# Nanobody edits against a DUF721 domain-containing protein

Target, DUF721 domain-containing protein: MKNIREILSSRRVFGGIKIENLMILDCVWKKEMKDFSSYCDVHSIEGRILFVKVASSVIRNEMYIKKDEIIKRINKHFNYNFIKDIKFI

Starting nanobody, numbered sequentially along the chain: QVQLQESGGGLVQAGGSLRLSCAASERLSSLLFVGWFRQGPGKEREFAAAIYISLGIPYYADSVKGRFTISRDNDKNTVYLQMNSLKPDDTAVYYCAAVRPGDYYDLSNGNYWTYWGQGTQVTVSS

Predicted structure:
């Protein structure tokens, strides 16, 4: 039988990101980015940097201009600064 | 309940490439992660790569990072493992595996993965 410490440690996702935080990010991304969803996808997360693949140069430039706003909207759902930066690729 | 079918294995020379496919019997969106484990001759099964299906976020073991790329095609219910710069040490049976939402996991540990394919052999000759 796993104690609570073992249960919590078994929830880890590769790269140090907890599954719970990944599932929260999933919901938040879909909510906050639905207007852009056909033009961009999360590519990866490394540390606290979210890498986003954007198919349209017009949309990429718009998202770059709004980057700090996007980061703030995402982090609001975590009660701390979960994402430090976004890189558009 | 979920059936996983691997394909694309075979014999390849060192430095070569192969692409493995894992076809799922239901929509990928019903799965949390799909991944690949491998077991070389006389070795324990080890984690190679996984993808968080909903966002397409990939994860790799250190031994394959930079050489292998995991991806998914939701329309085809298929996950791919592109293997480049293959080495003889990559010789193994490659297993596709999957988990559903709601489970607690250390995803590098295969014992926490619920569904498994039958495996496909990859042999890298020198």
């Amino acid at each position: 039988m796993k104690n609570i410490r073992e249960i919590l440690s078994s929830r880890r996702v590769f790269g140090g990101i907890k599954i719970e935080n990944l599932m929260i990010l999933d919901c938040v991304w879909k909510k906050e980015m639905k207007d852009f969803s056909s033009y961009c996808d999360v590519h990866s997360i490394e540390g606290r940097i979210l890498f986003v693949k954007v198919a349209s140069s017009v949309i990429r430039n718009e998202m770059y201009i709004k980057k700090d706003e996007i980061i703030k909207r995402i982090n609001k759902h975590f009660n701390y600064n979960f994402i430090k930066d976004i890189k558009f690729i | 309940q979920v059936q996983l079918q691997e394909s694309g294995g075979g014999l390849v020379q060192a430095g070569g490439s192969l692409r493995l496919s894992c076809a799922a019997s239901e929509r990928l969106s019903s799965l949390l992660f799909v991944g690949w484990f491998r077991q070389g001759p006389g070795k324990e099964r080890e984690f190679a790569a996984a993808i968080y299906i909903s966002l397409g976020i990939p994860y790799y073991a250190d031994s394959v990072k930079g050489r292998f790329t995991i991806s998914r095609d939701n329309d085809k219910n298929t996950v791919y493992l592109q293997m480049n710069s293959l080495k003889p040490d990559d010789t193994a049976v490659y297993y596709c595996a999957a988990v559903r939402p709601g489970d607690y996991y250390d995803l590098s540990n295969g014992n926490y993965w619920t569904y498994w394919g039958q495996g496909t052999q990859v042999t890298v000759s020198s």

All structures and outcomes here are computational predictions, and none has been tested by experiment.

## CDR3 and CDR1 contacts

Trial 1 makes S108A in the starting design, which serves as the first reference. Ser108, in CDR3, only grazes target Phe14. The predicted verdict on S108A is a loss. The variant has no reliable placement on the target. So faint a contact does not explain this, though the serine hydroxyl may help shape the loop.

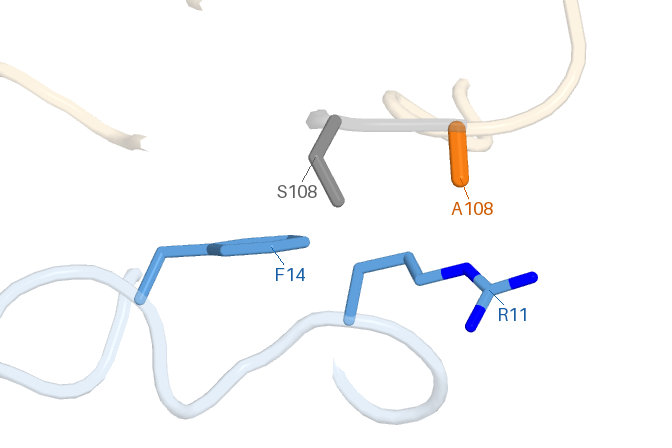
S108A near target Arg11 and Phe14, with the old side chain gray, the new one orange and target residues blue. Throughout, dashed lines are the polar contacts of just the one model drawn; the text counts only contacts that most of the models share.

Trial 2 makes L32V in CDR1, where Leu32 rests against Met23 on a target helix. Due to L32V, the modelled interaction is undermined. The binding position becomes uncertain, perhaps because the shorter valine cannot reach the methionine.

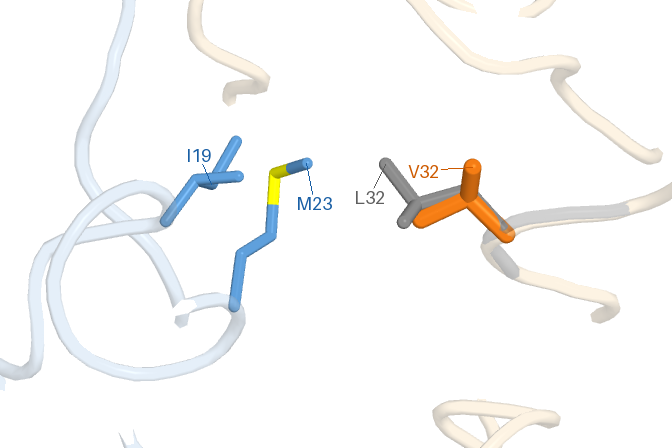
L32V, laid onto the reference pose, with target Ile19 and Met23.

## CDR2 and the target helix

Trial 3 makes Y52G. Tyr52, in CDR2, lies against target Leu22 and Asp26 and hydrogen-bonds to the aspartate. Predicted affinity for the Y52G variant goes down sharply. No dependable complex emerges. Glycine removes the ring along with its hydroxyl, probably leaving a gap over the helix and a looser loop.

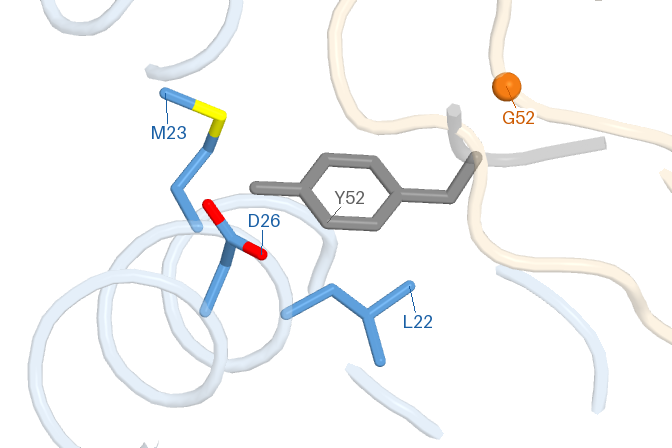
Y52G with target Leu22, Met23 and Asp26.

Trial 4 combines Y52L, at the same contact with target Leu22 and Asp26, with Y112T in CDR3, where Tyr112 has no consistent target contact. Given these edits, expected binding drops steeply. The binder finds no definite orientation. Leucine may be a poor substitute for a flat ring, although the second edit could also contribute.

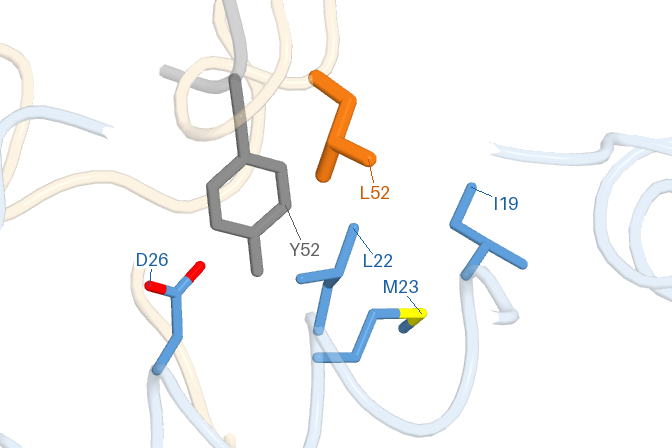
Y52L with target Ile19, Leu22, Met23 and Asp26.

Trial 5 pairs L32P with Y52I, replacing the residue against target Met23 and the one against target Leu22 and Asp26. If these edits go ahead, the reference is predicted to remain by far the better binder. The placement is again unreliable. Proline constrains the CDR1 backbone and isoleucine lacks the ring, so either could be responsible.

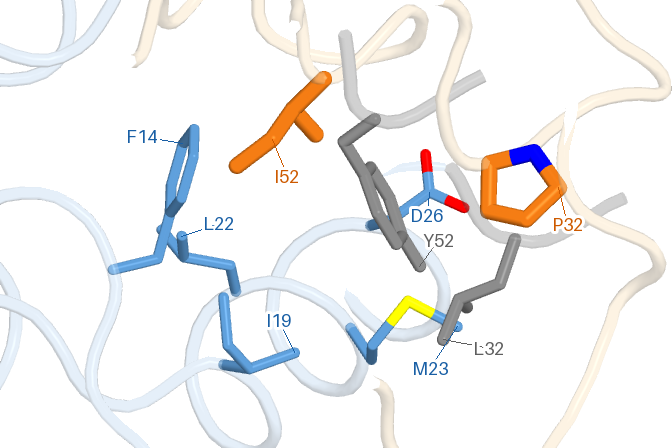
Y52I and L32P with target Phe14, Ile19, Leu22, Met23 and Asp26.

Trial 6 makes L55R and T114I. Leu55, in CDR2, touches target Asp26, while Thr114, in CDR3, has no regular contact. The predicted verdict is a large loss, and the complex is left poorly defined. Arginine might seem a natural partner for aspartate, but it would also bring a positive charge near target Lys30 and remove a compact nonpolar side chain. Its effect cannot be separated from that of T114I.

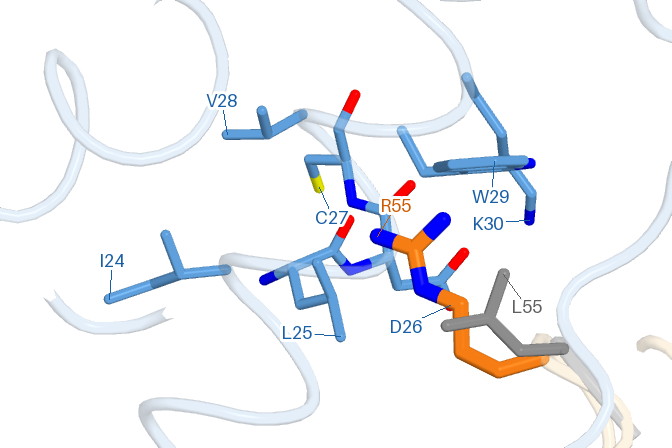
L55R, laid onto the reference pose, with target Leu25, Asp26, Trp29 and Lys30 among the residues drawn.

## Around target Phe14 and Asp26

Trial 7 makes L107I in CDR3, where Leu107 leans on Phe14 in a target loop. Due to L107I, the modelled interaction is greatly reinforced, and this variant becomes the reference. Ile107 keeps the contact, while binder Tyr52 now reaches target Phe14 and framework Phe47 loses touch with it. Branching closer to the backbone may seat the binder differently around that ring, but these small changes hardly explain the size of the gain.

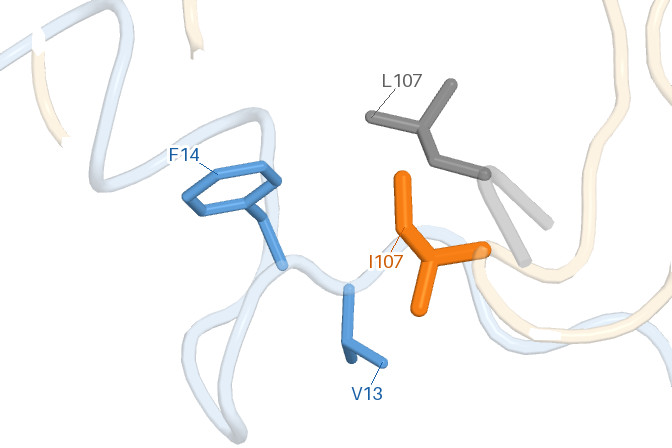
L107I with target Val13 and Phe14.

Trial 8 makes P58N and Y59R in CDR2. Pro58 sits against Ser44 on a target strand, and Tyr59 covers target Phe14 and Gly15. Predicted affinity for this variant goes down a long way. The binder shifts, leaving Asn58 only brushing target Phe14 and Gly15. Arg59 touches that phenylalanine, as binder Ala50 now does, and hydrogen-bonds to the backbone of target Val13. Binder residues 57 and 58 both leave target Ser44, and the new hydrogen bond apparently cannot make up for the lost strand contacts and aromatic cover.

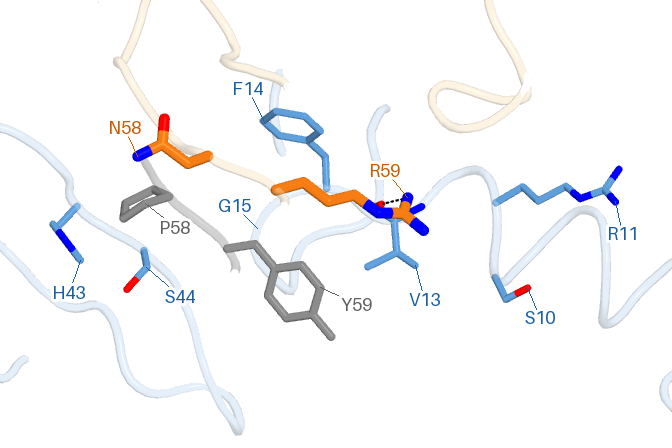
Y59R and P58N with target Val13, Phe14, Gly15 and Ser44 among the residues drawn.

Trial 9 makes S54K and Y105F. Ser54, in CDR2, hydrogen-bonds to target Asp26 and Lys30, and Tyr105, in CDR3, lies along target Arg12. With both edits, expected binding drops heavily. No trustworthy arrangement is found. A long, positive side chain at 54 could crowd and repel target Lys30, though losing the Tyr105 hydroxyl may matter too.

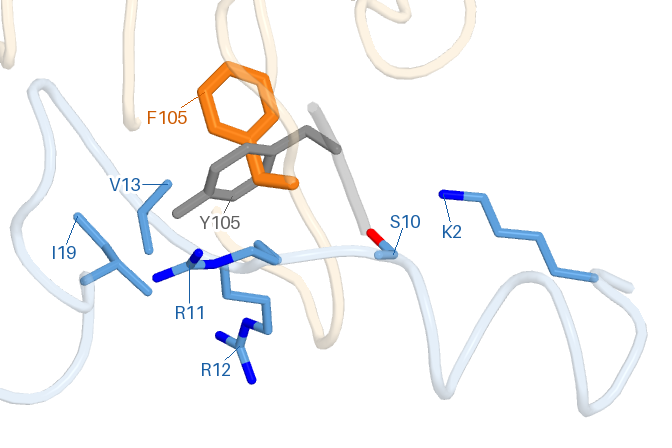
Y105F, laid onto the reference pose, with target Arg11, Arg12 and Ile19 among the residues drawn.

Trial 10 makes F33V and L55T. Phe33, in CDR1, contacts target Phe14 and Ile19, while Leu55 meets target Asp26 and Val42. Should these edits be adopted, the reference is predicted to bind much better than the variant. The binder's position is unresolved. Both replacements are smaller, so they plausibly leave nonpolar surface uncovered at two separate places.

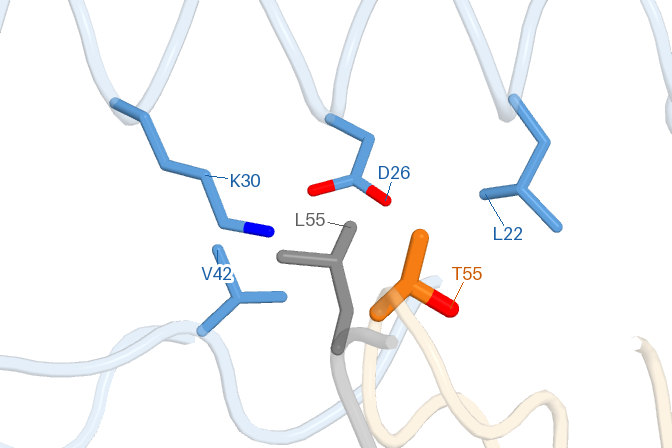
L55T, laid onto the reference pose, with target Leu22, Asp26, Lys30 and Val42.

Trial 11 makes Y52F and S54G. Tyr52 touches target Phe14, Ile19, Leu22 and Asp26 and hydrogen-bonds to the last of these, while Ser54 bonds to target Asp26 and Lys30. The predicted verdict is a gain, and both edits enter the reference. Phe52 contacts target Phe14, Leu22, Met23 and Asp26, and Gly54 bonds to target Lys30 through its backbone. Binder Leu32 gains contact with target Met23, and Leu55 with target Trp29. The hydrogen bonds to target Asp26 thus appear dispensable. Together with the earlier edits at 52, this suggests that the ring matters more than its hydroxyl, though neither edit can be credited alone.

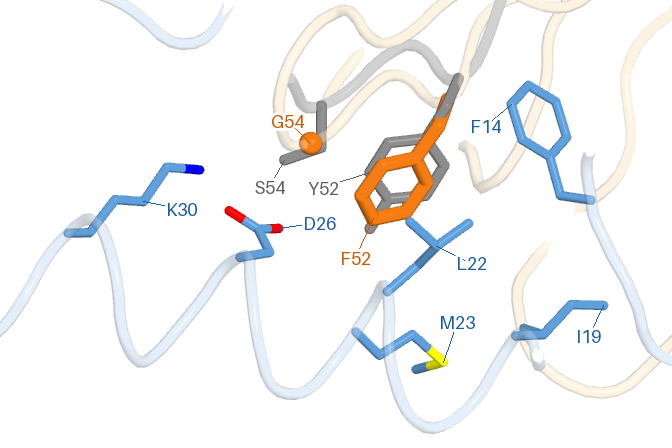
Y52F and S54G with target Phe14, Ile19, Leu22, Met23, Asp26 and Lys30.

Trial 12 makes Y59F and I107N. Tyr59 covers target Phe14 and Gly15, and Ile107 also touches that phenylalanine. Due to this pair, the modelled interaction is reinforced, and the variant becomes the reference. The pose shifts, with Phe59 additionally reaching target Leu22 and Ile45 and Asn107 making a backbone hydrogen bond to target Arg12. Binder Tyr104 now touches and hydrogen-bonds to target Glu20, and Phe47 returns to target Phe14 as Phe52 leaves it. A ring without a hydroxyl may sit more comfortably among the nonpolar residues near 59, but the two edits are not separated here.

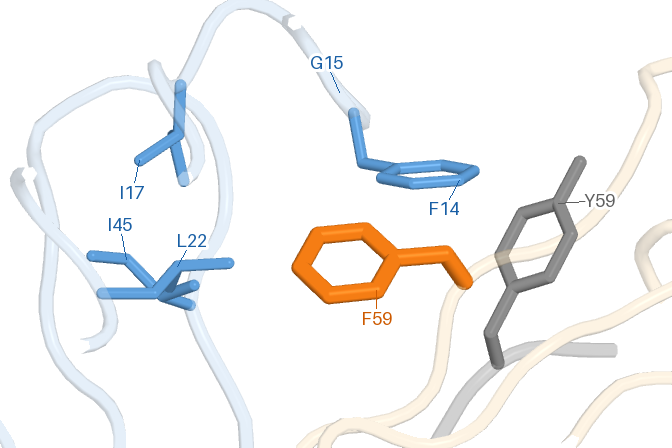
Y59F with target Phe14, Gly15, Ile17, Leu22 and Ile45.

## CDR loops at the rim and core

Trial 13 makes I53W in CDR2, where Ile53 has no persistent target contact. Predicted affinity for the I53W variant goes down. Trp53 finds no lasting partner either, while binder Phe59 loses target Ile45 and binder Tyr105 loses target Met23. The bulky indole may disturb how the neighbouring loops sit.

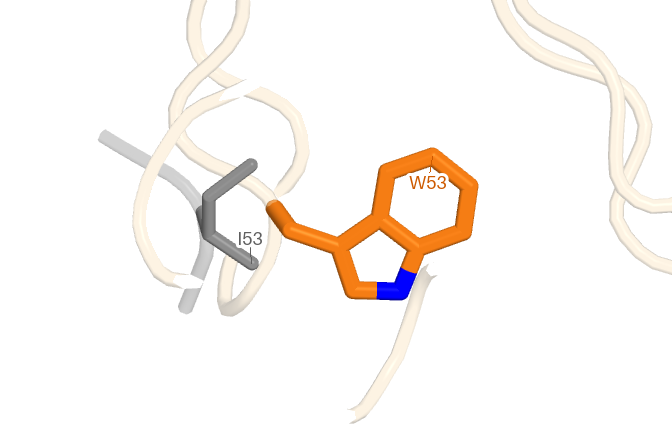
I53W, with no target residue close enough to be drawn.

Trial 14 makes F33R and Y104R. Phe33 contacts target Phe14 and Ile19. Tyr104, in CDR3, lies against target Arg12, Ile19, Glu20 and Met23 and hydrogen-bonds to the glutamate. Given the two arginines, expected binding drops markedly. The variant cannot be placed with confidence. Arginine could in principle pair with target Glu20, but trading two rings for charges on a largely nonpolar surface, close to target Arg12, probably costs more.

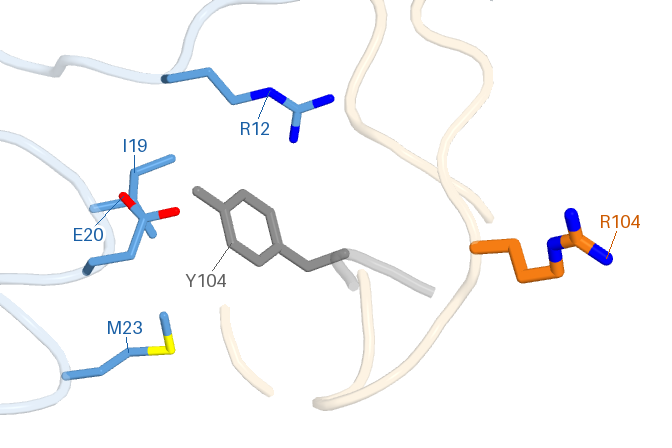
Y104R, laid onto the reference pose, with target Arg12, Ile19, Glu20 and Met23.

Trial 15 makes L55I and G110S. Leu55 nestles among target Leu25, Asp26, Trp29 and Val42, and Gly110, in CDR3, skims target Ser9 and Ser10. If both edits go ahead, the reference is predicted to stay far ahead as a binder. Ile55 loses target Trp29, and Ser110 has no stable contact. The binder moves, bringing Asn107 against target Phe14 but separating Phe59 from target Ile45 and Tyr104 from target Glu20. Leucine's shape may be needed to reach the tryptophan, or CDR3 may depend on glycine's flexibility.

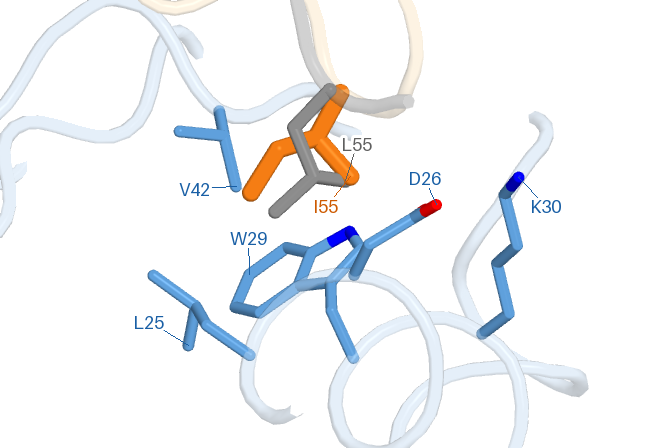
L55I with target Leu25, Asp26, Trp29, Lys30 and Val42.

Trial 16 makes N107L, restoring the starting residue where Asn107 bonds through its backbone to target Arg12. The predicted verdict is neutral, and the reference is retained. In a shifted pose, Leu107 contacts target Phe14 and Ile19, and binder Tyr105 gains target Arg11. Binder Phe59 loses target Ile45, and Tyr104 loses target Glu20. The gains and losses seem to balance, so asparagine does not appear essential here.

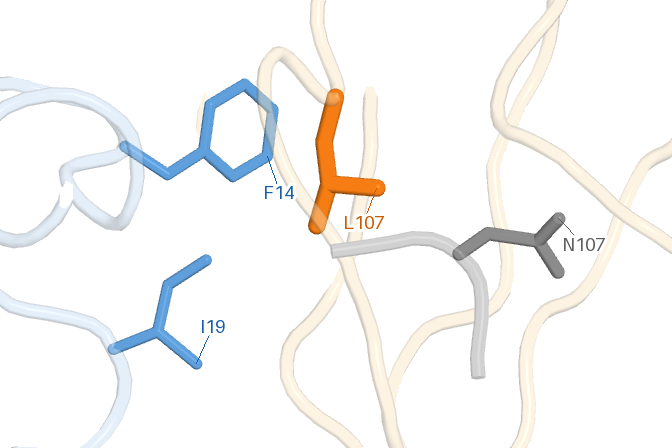
N107L, with the old binder laid onto the new pose, beside target Phe14 and Ile19.

## The interface as a whole

The best design is the variant from trial 12, which differs from the start by Y52F, S54G, Y59F and L107N. It is predicted to bind far better than the starting nanobody, with a confidently modelled interface.

Its sequence: QVQLQESGGGLVQAGGSLRLSCAASERLSSLLFVGWFRQGPGKEREFAAAIFIGLGIPFYADSVKGRFTISRDNDKNTVYLQMNSLKPDDTAVYYCAAVRPGDYYDNSNGNYWTYWGQGTQVTVSS

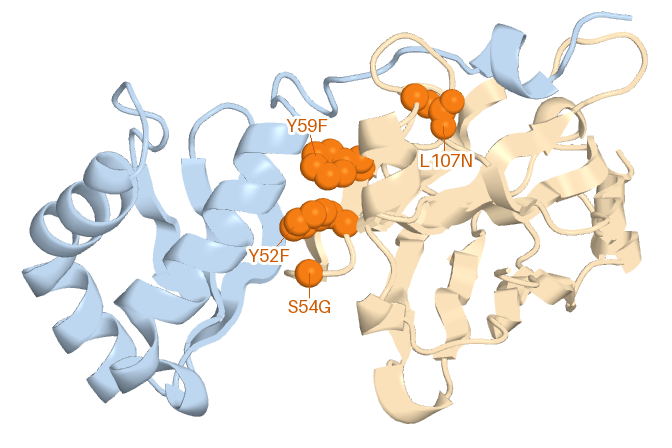
The whole final complex, with the target pale blue, the binder pale orange and side chains that differ from the start as orange spheres.

The predictions favor aromatic cover of the target's nonpolar loop and helix. Binder Phe33, Phe47, Ala50 and Phe59 surround target Phe14, while Leu32, Phe52, Tyr104 and Tyr105 gather at target Met23. Leu55 bridges from the helix to the target strand, which Ile57 and Pro58 follow. Polar contacts come from binder Tyr104 to target Glu20 and from residues 107, 108 and 112 to target Arg11 and Arg12.

The preferred side chains are rings at binder positions 33, 52, 59 and 104, leucine at 32 and 55, a small residue at 54 and serine at 108, although much of this evidence comes from paired edits. Position 107 depends on its surroundings: isoleucine far outperforms leucine in the starting design, whereas asparagine and leucine are comparable later. The predictions argue against shrinking the nonpolar contact residues or adding bulk at 53. They also disfavor new arginine or lysine at this interface, since every variant carrying one fares much worse, even with target Asp26 or Glu20 nearby.